# Design review: a nanobody against a Lactobacillaceae toxin

Target toxin: MPHYQLTQQSRFKKHLKQLLQAGRFTQNDFEQVTNYLKTGDPLPEKYDDHVIKSRKPDRALFIKGSWLLIYRVEDLTVRLLDVGRHGDI

Starting nanobody: QLQLVESGGGLVQAGGSMRLSCAASGFSSSDEVGWHRQAPGKQRELVAKIFSDITEYDDSVKGRFTISRDNTKNTVYLQMNSLKVEDTAVYYCAAYDFFSDSDDYYWGQGTQVTVSS

Predicted starting complex, target first:
Amino acid sequence: MPHYQLTQQSRFKKHLKQLLQAGRFTQNDFEQVTNYLKTGDPLPEKYDDHVIKSRKPDRALFIKGSWLLIYRVEDLTVRLLDVGRHGDI
Amino acid sequence: QLQLVESGGGLVQAGGSMRLSCAASGFSSSDEVGWHRQAPGKQRELVAKIFSDITEYDDSVKGRFTISRDNTKNTVYLQMNSLKVEDTAVYYCAAYDFFSDSDDYYWGQGTQVTVSS
Repeated sequence: MPHYQLTQQSRFKKHLKQLLQAGRFTQNDFEQVTNYLKTGDPLPEKYDDHVIKSRKPDRALFIKGSWLLIYRVEDLTVRLLDVGRHGDI
Repeated sequence: QLQLVESGGGLVQAGGSMRLSCAASGFSSSDEVGWHRQAPGKQRELVAKIFSDITEYDDSVKGRFTISRDNTKNTVYLQMNSLKVEDTAVYYCAAYDFFSDSDDYYWGQGTQVTVSS
């Protein structure tokens, strides 16, 4: 049973669509991450999950390479805020 | 060709719960699946949709309805809790390509949900 419900912002959906279509990472790469987020299981170290100090309580992790996922945990919801290159978001 | 069959509808008292199922011949990973509903004399409206475990809900059902997808069974569910008379409608499952800019939908035939006071 998932512990968290995953929701998204409109800019996240737009950028996810673009990045998947361009092949920056695969849908499987993305879904491996969202499986951890929805279960609440500890994220492996390779994702470098951390709080963004200037945007508390927002968190960031790397899906693959330099591709960053920004998200926020609110109660039992994980809200996906944005996805993009580390330096651009 | 994708075919969708809804089930699980029926009569329920206000405050009750019901789970709808949408069985498919085969969902692809690129399919976004949604539940829509149409009450008598009203336009069909989106209730909830899901892509890659990411969910979206109409404001009228947030906190009461939950959409989920089980790819091993090619099935999408709509769990409806705290039902109200205003939720009475025919509920339709629909699927479309997440990446498409067109409205190429595959629709089920619908299942009736009736909430009595």

The site combined a helical face of the toxin, running from Phe12 to Lys38, with strand residues Gln5 to Gln8 and Leu80. Numbering is sequential along each chain and follows no antibody scheme.

In the starting design, the binder's CDR2 spanned both parts, with residues 51 to 53 against a helix, Ile54 between helix and strands, and Thr55 and Tyr57 along a strand. In CDR1, Glu32 paired with target Lys13 and Ser29 made a backbone hydrogen bond with target Gln27. Phe98 and Phe99 of CDR3 covered target Lys13, Lys17, Leu20 and Gln21.

All structures and outcomes here were computed, and none was tested in the laboratory. Each variant was made from, and compared with, the best design so far, called the incumbent.

## D104E

D104E left predicted affinity about the same, and the starting design remained the incumbent. Neither aspartate nor glutamate at this CDR3 position held a lasting contact with the toxin, so lengthening the acid probably had little to act on.

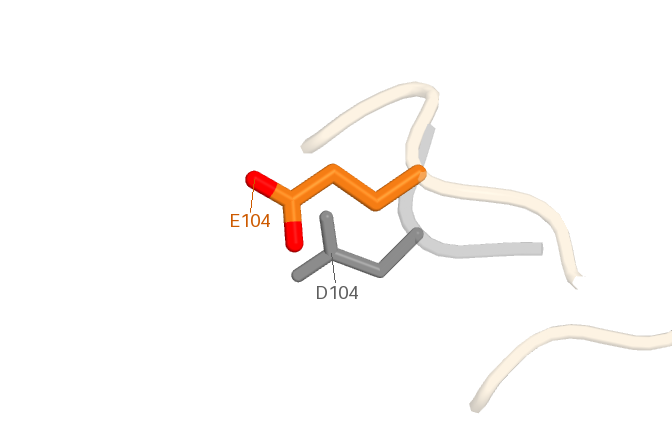
D104E is shown with no target residue near enough to draw; in the close-ups, old side chains are gray, new ones orange and target residues blue. Each close-up shows one of several predicted models, with close polar atoms joined by dashes; only those that persist from model to model count as bonds in the text.

## I54D

I54D, in CDR2, was computed to be strongly unfavorable and was dropped. Binder Ile54 had nestled against target Thr7, Gln8, Phe30 and Leu80, whereas the variant could not be placed reliably on the toxin. The likely cause was the cost of stripping water from a carboxylate to set it beside phenylalanine and leucine.

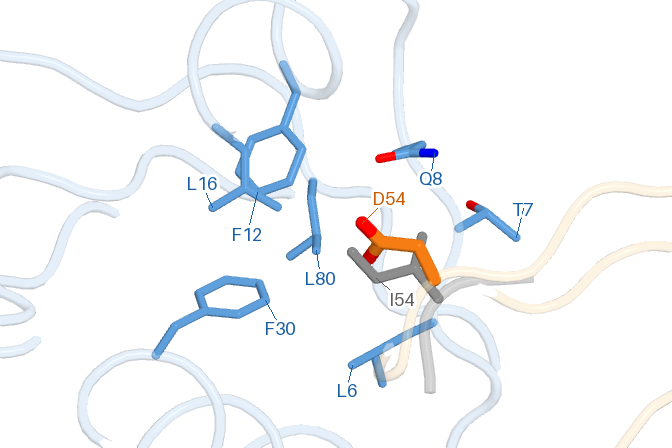
I54D is overlaid on the earlier pose, among target residues including Thr7, Gln8, Phe30 and Leu80.

## D53E and I54M

Predicted affinity fell sharply with D53E and I54M together, and neither was kept. Binder Asp53 had formed a salt bridge with target Lys38, next to the packing made by Ile54, but the variant had no dependable binding geometry. Charge and hydrophobicity were conserved, which suggests that length or shape mattered in this part of CDR2. The loss could not be assigned to either mutation alone.

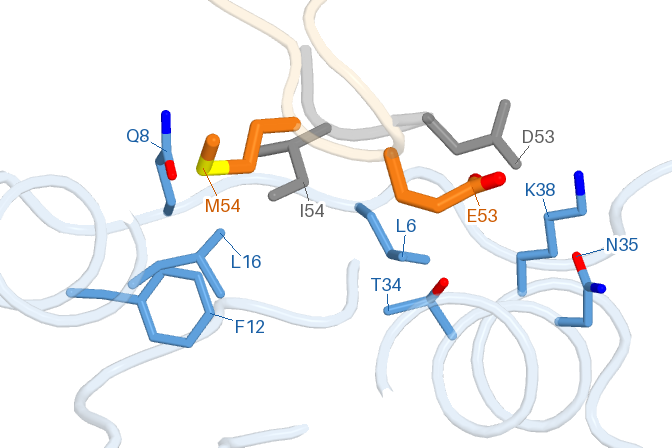
D53E and I54M are overlaid on the earlier pose, near target Leu6, Phe12, Thr34 and Lys38.

## D31Y and F51W

The pair D31Y and F51W was superior by the score and became the incumbent. Position 31, in CDR1, had no stable target contact before or after. In CDR2, Phe51 had rested only on target Gln27, while Trp51 also reached Leu16, Leu20 and Phe30. Binder Ile54 picked up a contact with target Leu6 as well.

The larger indole ring plausibly covered hydrophobic surface that phenylalanine had left open. However, the mutations were not tried separately, so Tyr31 may also have contributed.

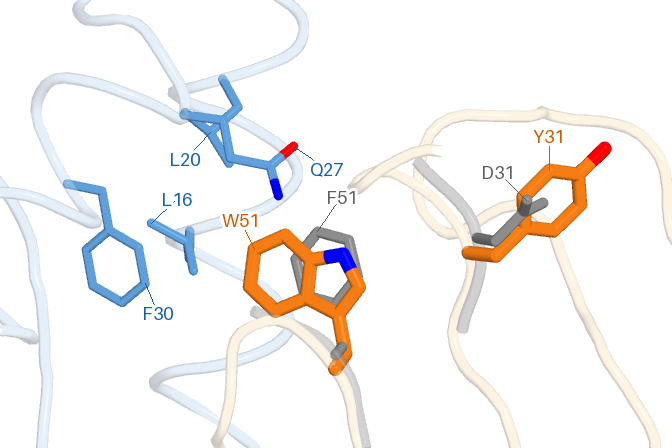
D31Y and F51W are shown with target Leu16, Leu20, Gln27 and Phe30.

## D53N

With D53N, predicted affinity rose, and the mutation was carried forward. Binder Asp53 had lain against target Lys38 in a salt bridge. Asn53 instead hydrogen-bonded to target Thr34 and Asn35 and packed against Thr34. Nearby, binder Thr55 gained a hydrogen bond to target Gln5 and binder Tyr57 settled against the same residue, while Ile54 lost touch with target Leu6.

An amide can both donate and accept hydrogen bonds, whereas a carboxylate only accepts them. That versatility may have suited this polar patch better than a charge did.

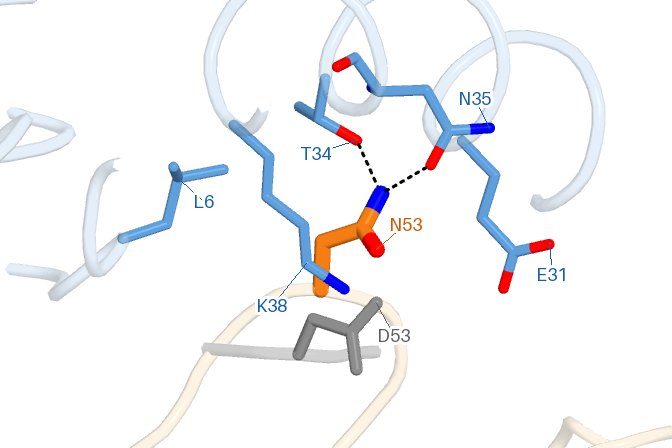
D53N is shown with target Leu6, Glu31, Thr34, Asn35 and Lys38.

## E56D

E56D was computed to be roughly neutral, so the incumbent stood. Glu56, in CDR2, had only grazed target Gln8, and Asp56 only grazed target Gln5. The shorter side chain kept the charge and apparently gave up little.

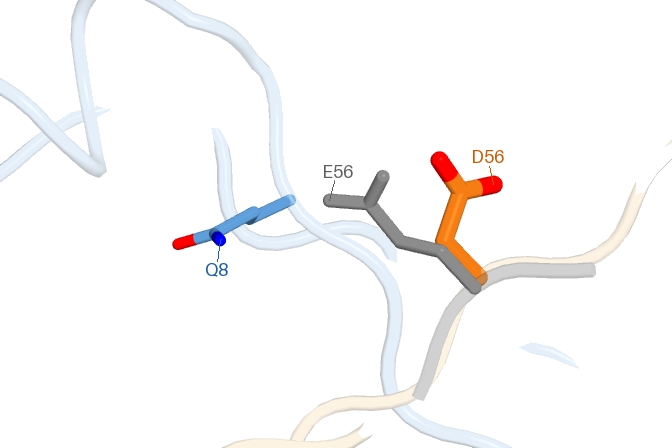
E56D is shown beside target Gln8.

## I54V

I54V was expected to hurt and was not kept. Binder Val54 still met target Thr7, Gln8 and Phe30, but it no longer reached Leu80. Valine has the same branching with one carbon fewer, so the full length of isoleucine seemed necessary to fill this space.

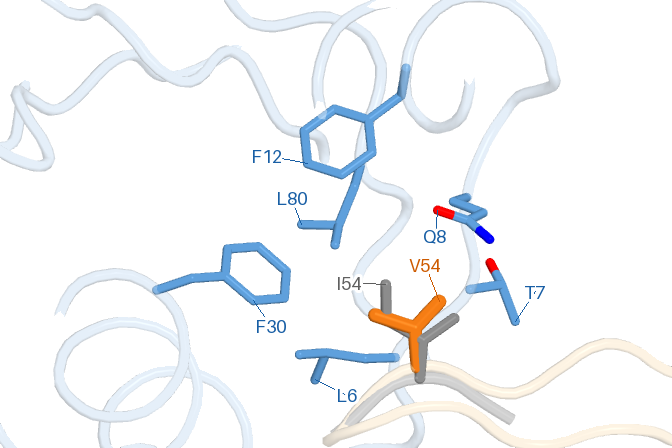
I54V is shown among target residues including Thr7, Gln8, Phe30 and Leu80.

## S52R

S52R was far inferior by the score and was discarded. Ser52, in CDR2, had sat against target Glu31 and hydrogen-bonded to it, and the arginine variant gave no trustworthy pose. Although arginine can pair with glutamate, a position this close to the helix probably lacked room for it.

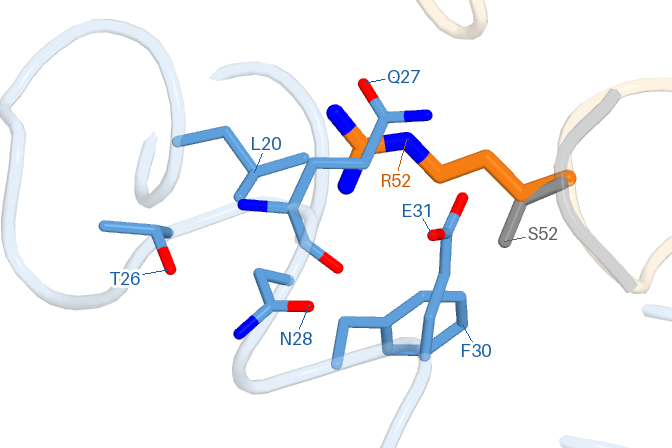
S52R is overlaid on the earlier pose, near target Gln27, Asn28, Phe30 and Glu31.

## T55I

Predicted affinity fell with T55I, and threonine stayed. The main chain of this CDR2 residue remained hydrogen-bonded to that of target Leu6, but the hydrogen bond to target Gln5 disappeared. Isoleucine is branched like threonine and has no hydroxyl, which pointed to the polar group as the useful feature.

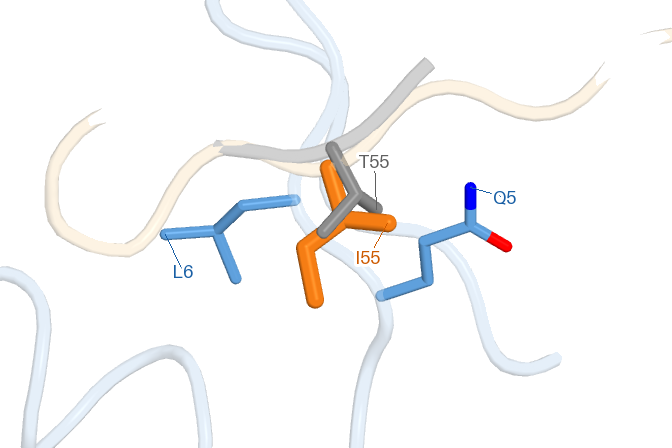
T55I is shown with target Gln5 and Leu6.

## E32K

E32K, in CDR1, was expected to hurt severely and was rejected. Binder Glu32 had formed a salt bridge with target Lys13, and after the charge reversal the complex could not be modelled with confidence. Binder Lys49 already lay close to that target lysine, so the mutation probably turned a compensated cluster of charges into a repulsive one.

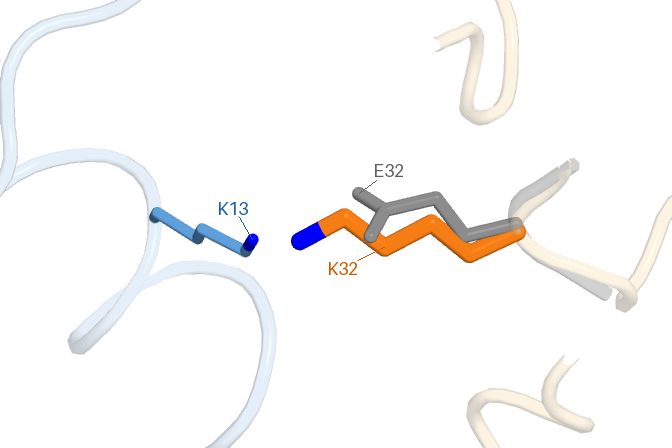
E32K is overlaid on the earlier pose, beside target Lys13.

## Y96I

Y96I was computed to be favorable, and this variant became the incumbent. Neither tyrosine nor isoleucine at this CDR3 position made persistent contact with the toxin. Elsewhere, binder Asn53 added a hydrogen bond and packing with target Lys38, while binder Phe99 lost a backbone hydrogen bond with target Gln21. An indirect effect on loop position is possible, but the contacts did not clearly explain the gain.

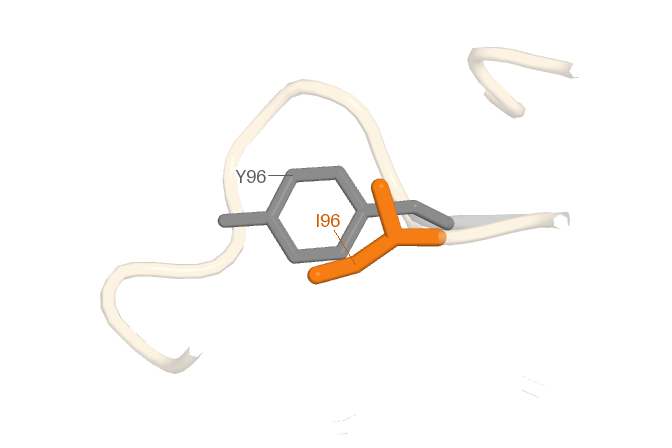
Y96I is shown with no target residue close enough to be drawn.

## N53S

N53S was inferior by the score, so asparagine was retained. Binder Asn53 had hydrogen-bonded to target Thr34, Asn35 and Lys38 and packed against Thr34 and Lys38. Ser53 kept only the bond to Lys38. Binder Ile54 regained target Leu6, but Thr55 lost a backbone hydrogen bond with target Gln5. Serine was probably too short to span the polar patch.

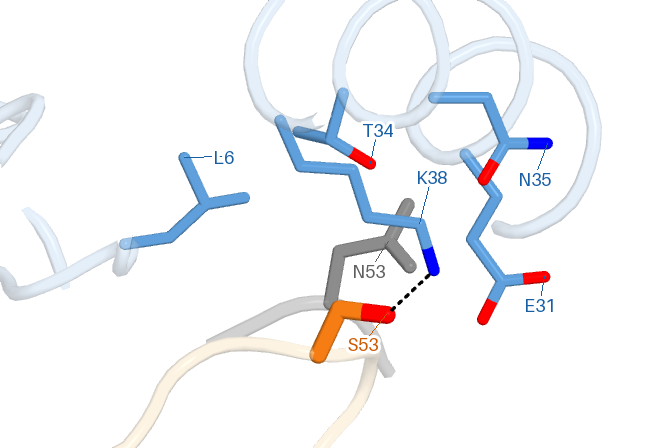
N53S is shown with target Leu6, Glu31, Thr34, Asn35 and Lys38.

## W51F and N53Q

Combining W51F with N53Q made predicted affinity fall steeply, and the incumbent held. Binder Phe51 touched only target Gln27, giving up Leu16, Leu20 and Phe30. Gln53 kept a hydrogen bond to target Asn35 and leaned on Lys38, but lost Thr34 and the bond to Lys38. Binder Thr55 also lost its backbone bond with target Gln5.

Hydrogen bonds gained by binder Ser52, Thr55 and Phe99, to target Gln27, Leu6 and Gln21 respectively, did not compensate. Both the smaller ring and the longer amide could have contributed, and their shares were not separable.

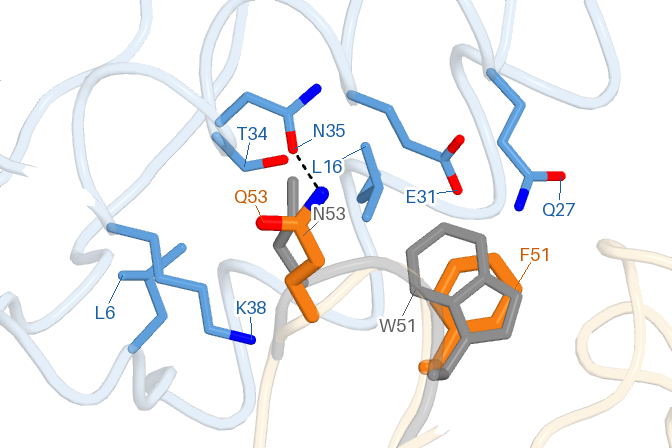
W51F and N53Q are shown with target residues including Leu16, Gln27, Thr34, Asn35 and Lys38.

## T55A

T55A was computed to be unfavorable and was set aside. Binder Ala55 preserved the main-chain pairing with target Leu6 but lost the hydrogen bonding to target Gln5. A new bond from binder Glu56 to target Gln8 did not make up for it. Larger and smaller nonpolar replacements had now both fared worse, strengthening the case for the hydroxyl.

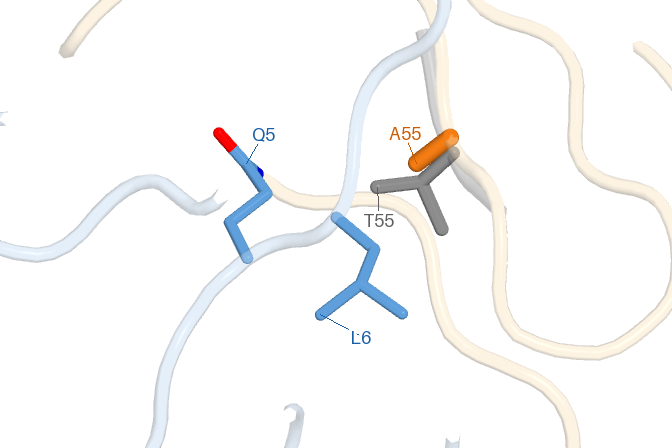
T55A is shown with target Gln5 and Leu6.

## E56R

E56R was expected to hurt, and glutamate remained. Binder Glu56 had merely brushed target Gln5 and Gln8, and Arg56 found no stable partner. Binder Asn53 lost its hold on target Lys38, and Thr55 its backbone bond with target Gln5. Since aspartate had been tolerated here, the positive charge or added bulk may have disturbed the neighboring CDR2 contacts.

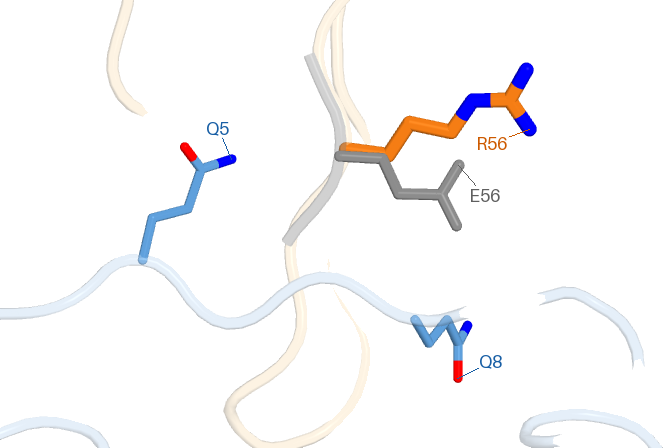
E56R is shown with target Gln5 and Gln8.

## N53D

Predicted affinity fell with the reversion N53D, which was not adopted. Binder Asp53 recovered the salt bridge to target Lys38 but let go of Thr34 and Asn35. Binder Ile54 and Thr55 gained contacts with target Leu6, and Glu56 bonded to target Gln8, while Thr55 lost its backbone bond with target Gln5. The preference for asparagine over aspartate thus held with Ile96 present too, plausibly because the amide engaged more of the helix.

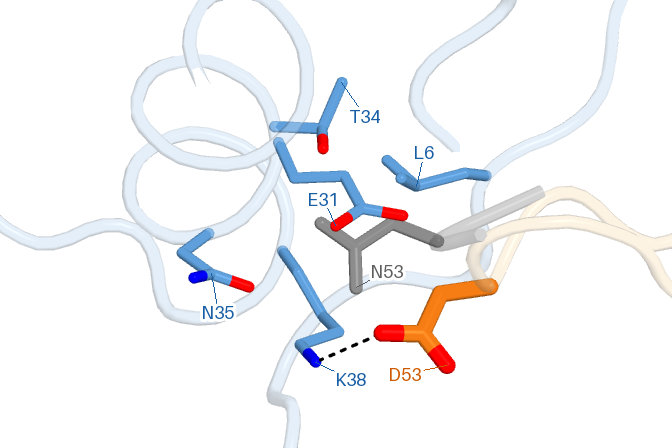
N53D is shown with target Leu6, Glu31, Thr34, Asn35 and Lys38.

## The final design and what the target wants

The best design was the one reached with Y96I, carrying D31Y, F51W, D53N and Y96I. It was far superior to the start by the score, and its interface was predicted with confidence.

Final nanobody: QLQLVESGGGLVQAGGSMRLSCAASGFSSSYEVGWHRQAPGKQRELVAKIWSNITEYDDSVKGRFTISRDNTKNTVYLQMNSLKVEDTAVYYCAAIDFFSDSDDYYWGQGTQVTVSS

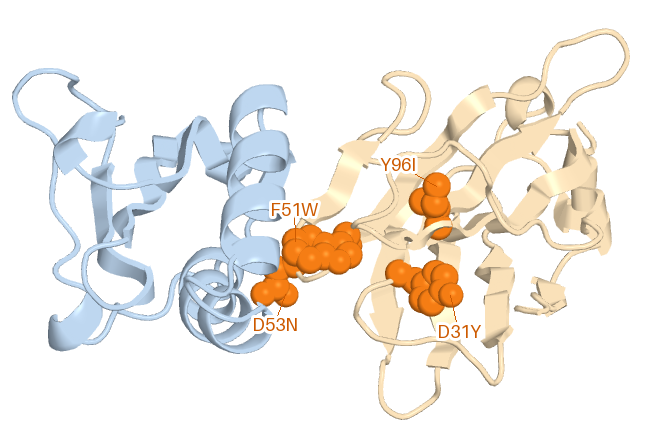
The final complex is shown with the target pale blue, the binder pale orange and the side chains that differ from the start as orange spheres.

The predictions favored an interface carried by a closely fitted CDR2. Its hydrophobic part was Ile54, reaching target Phe30 and Leu80, and Trp51, covering target Leu16, Leu20 and Phe30, although position 51 was never changed alone. Its polar part was a small Ser52 against target Glu31, the Asn53 amide across target Thr34, Asn35 and Lys38, and Thr55 bonded to target Gln5 and the Leu6 backbone.

Outside CDR2, they favored an acid at binder position 32, facing target Lys13, and isoleucine over tyrosine at 96, for unclear reasons. Binder Phe98 and Phe99 stayed on the helical face but were never varied.

The predictions weighed against positive charge at binder positions 32 and 56, a bulky basic residue at 52, an acidic or shorter residue at 54, and loss of the hydroxyl at 55. Exchanging one acid for another made little difference at the peripheral positions 56 and 104, but at 53 and 54 even conservative mutations lowered predicted affinity.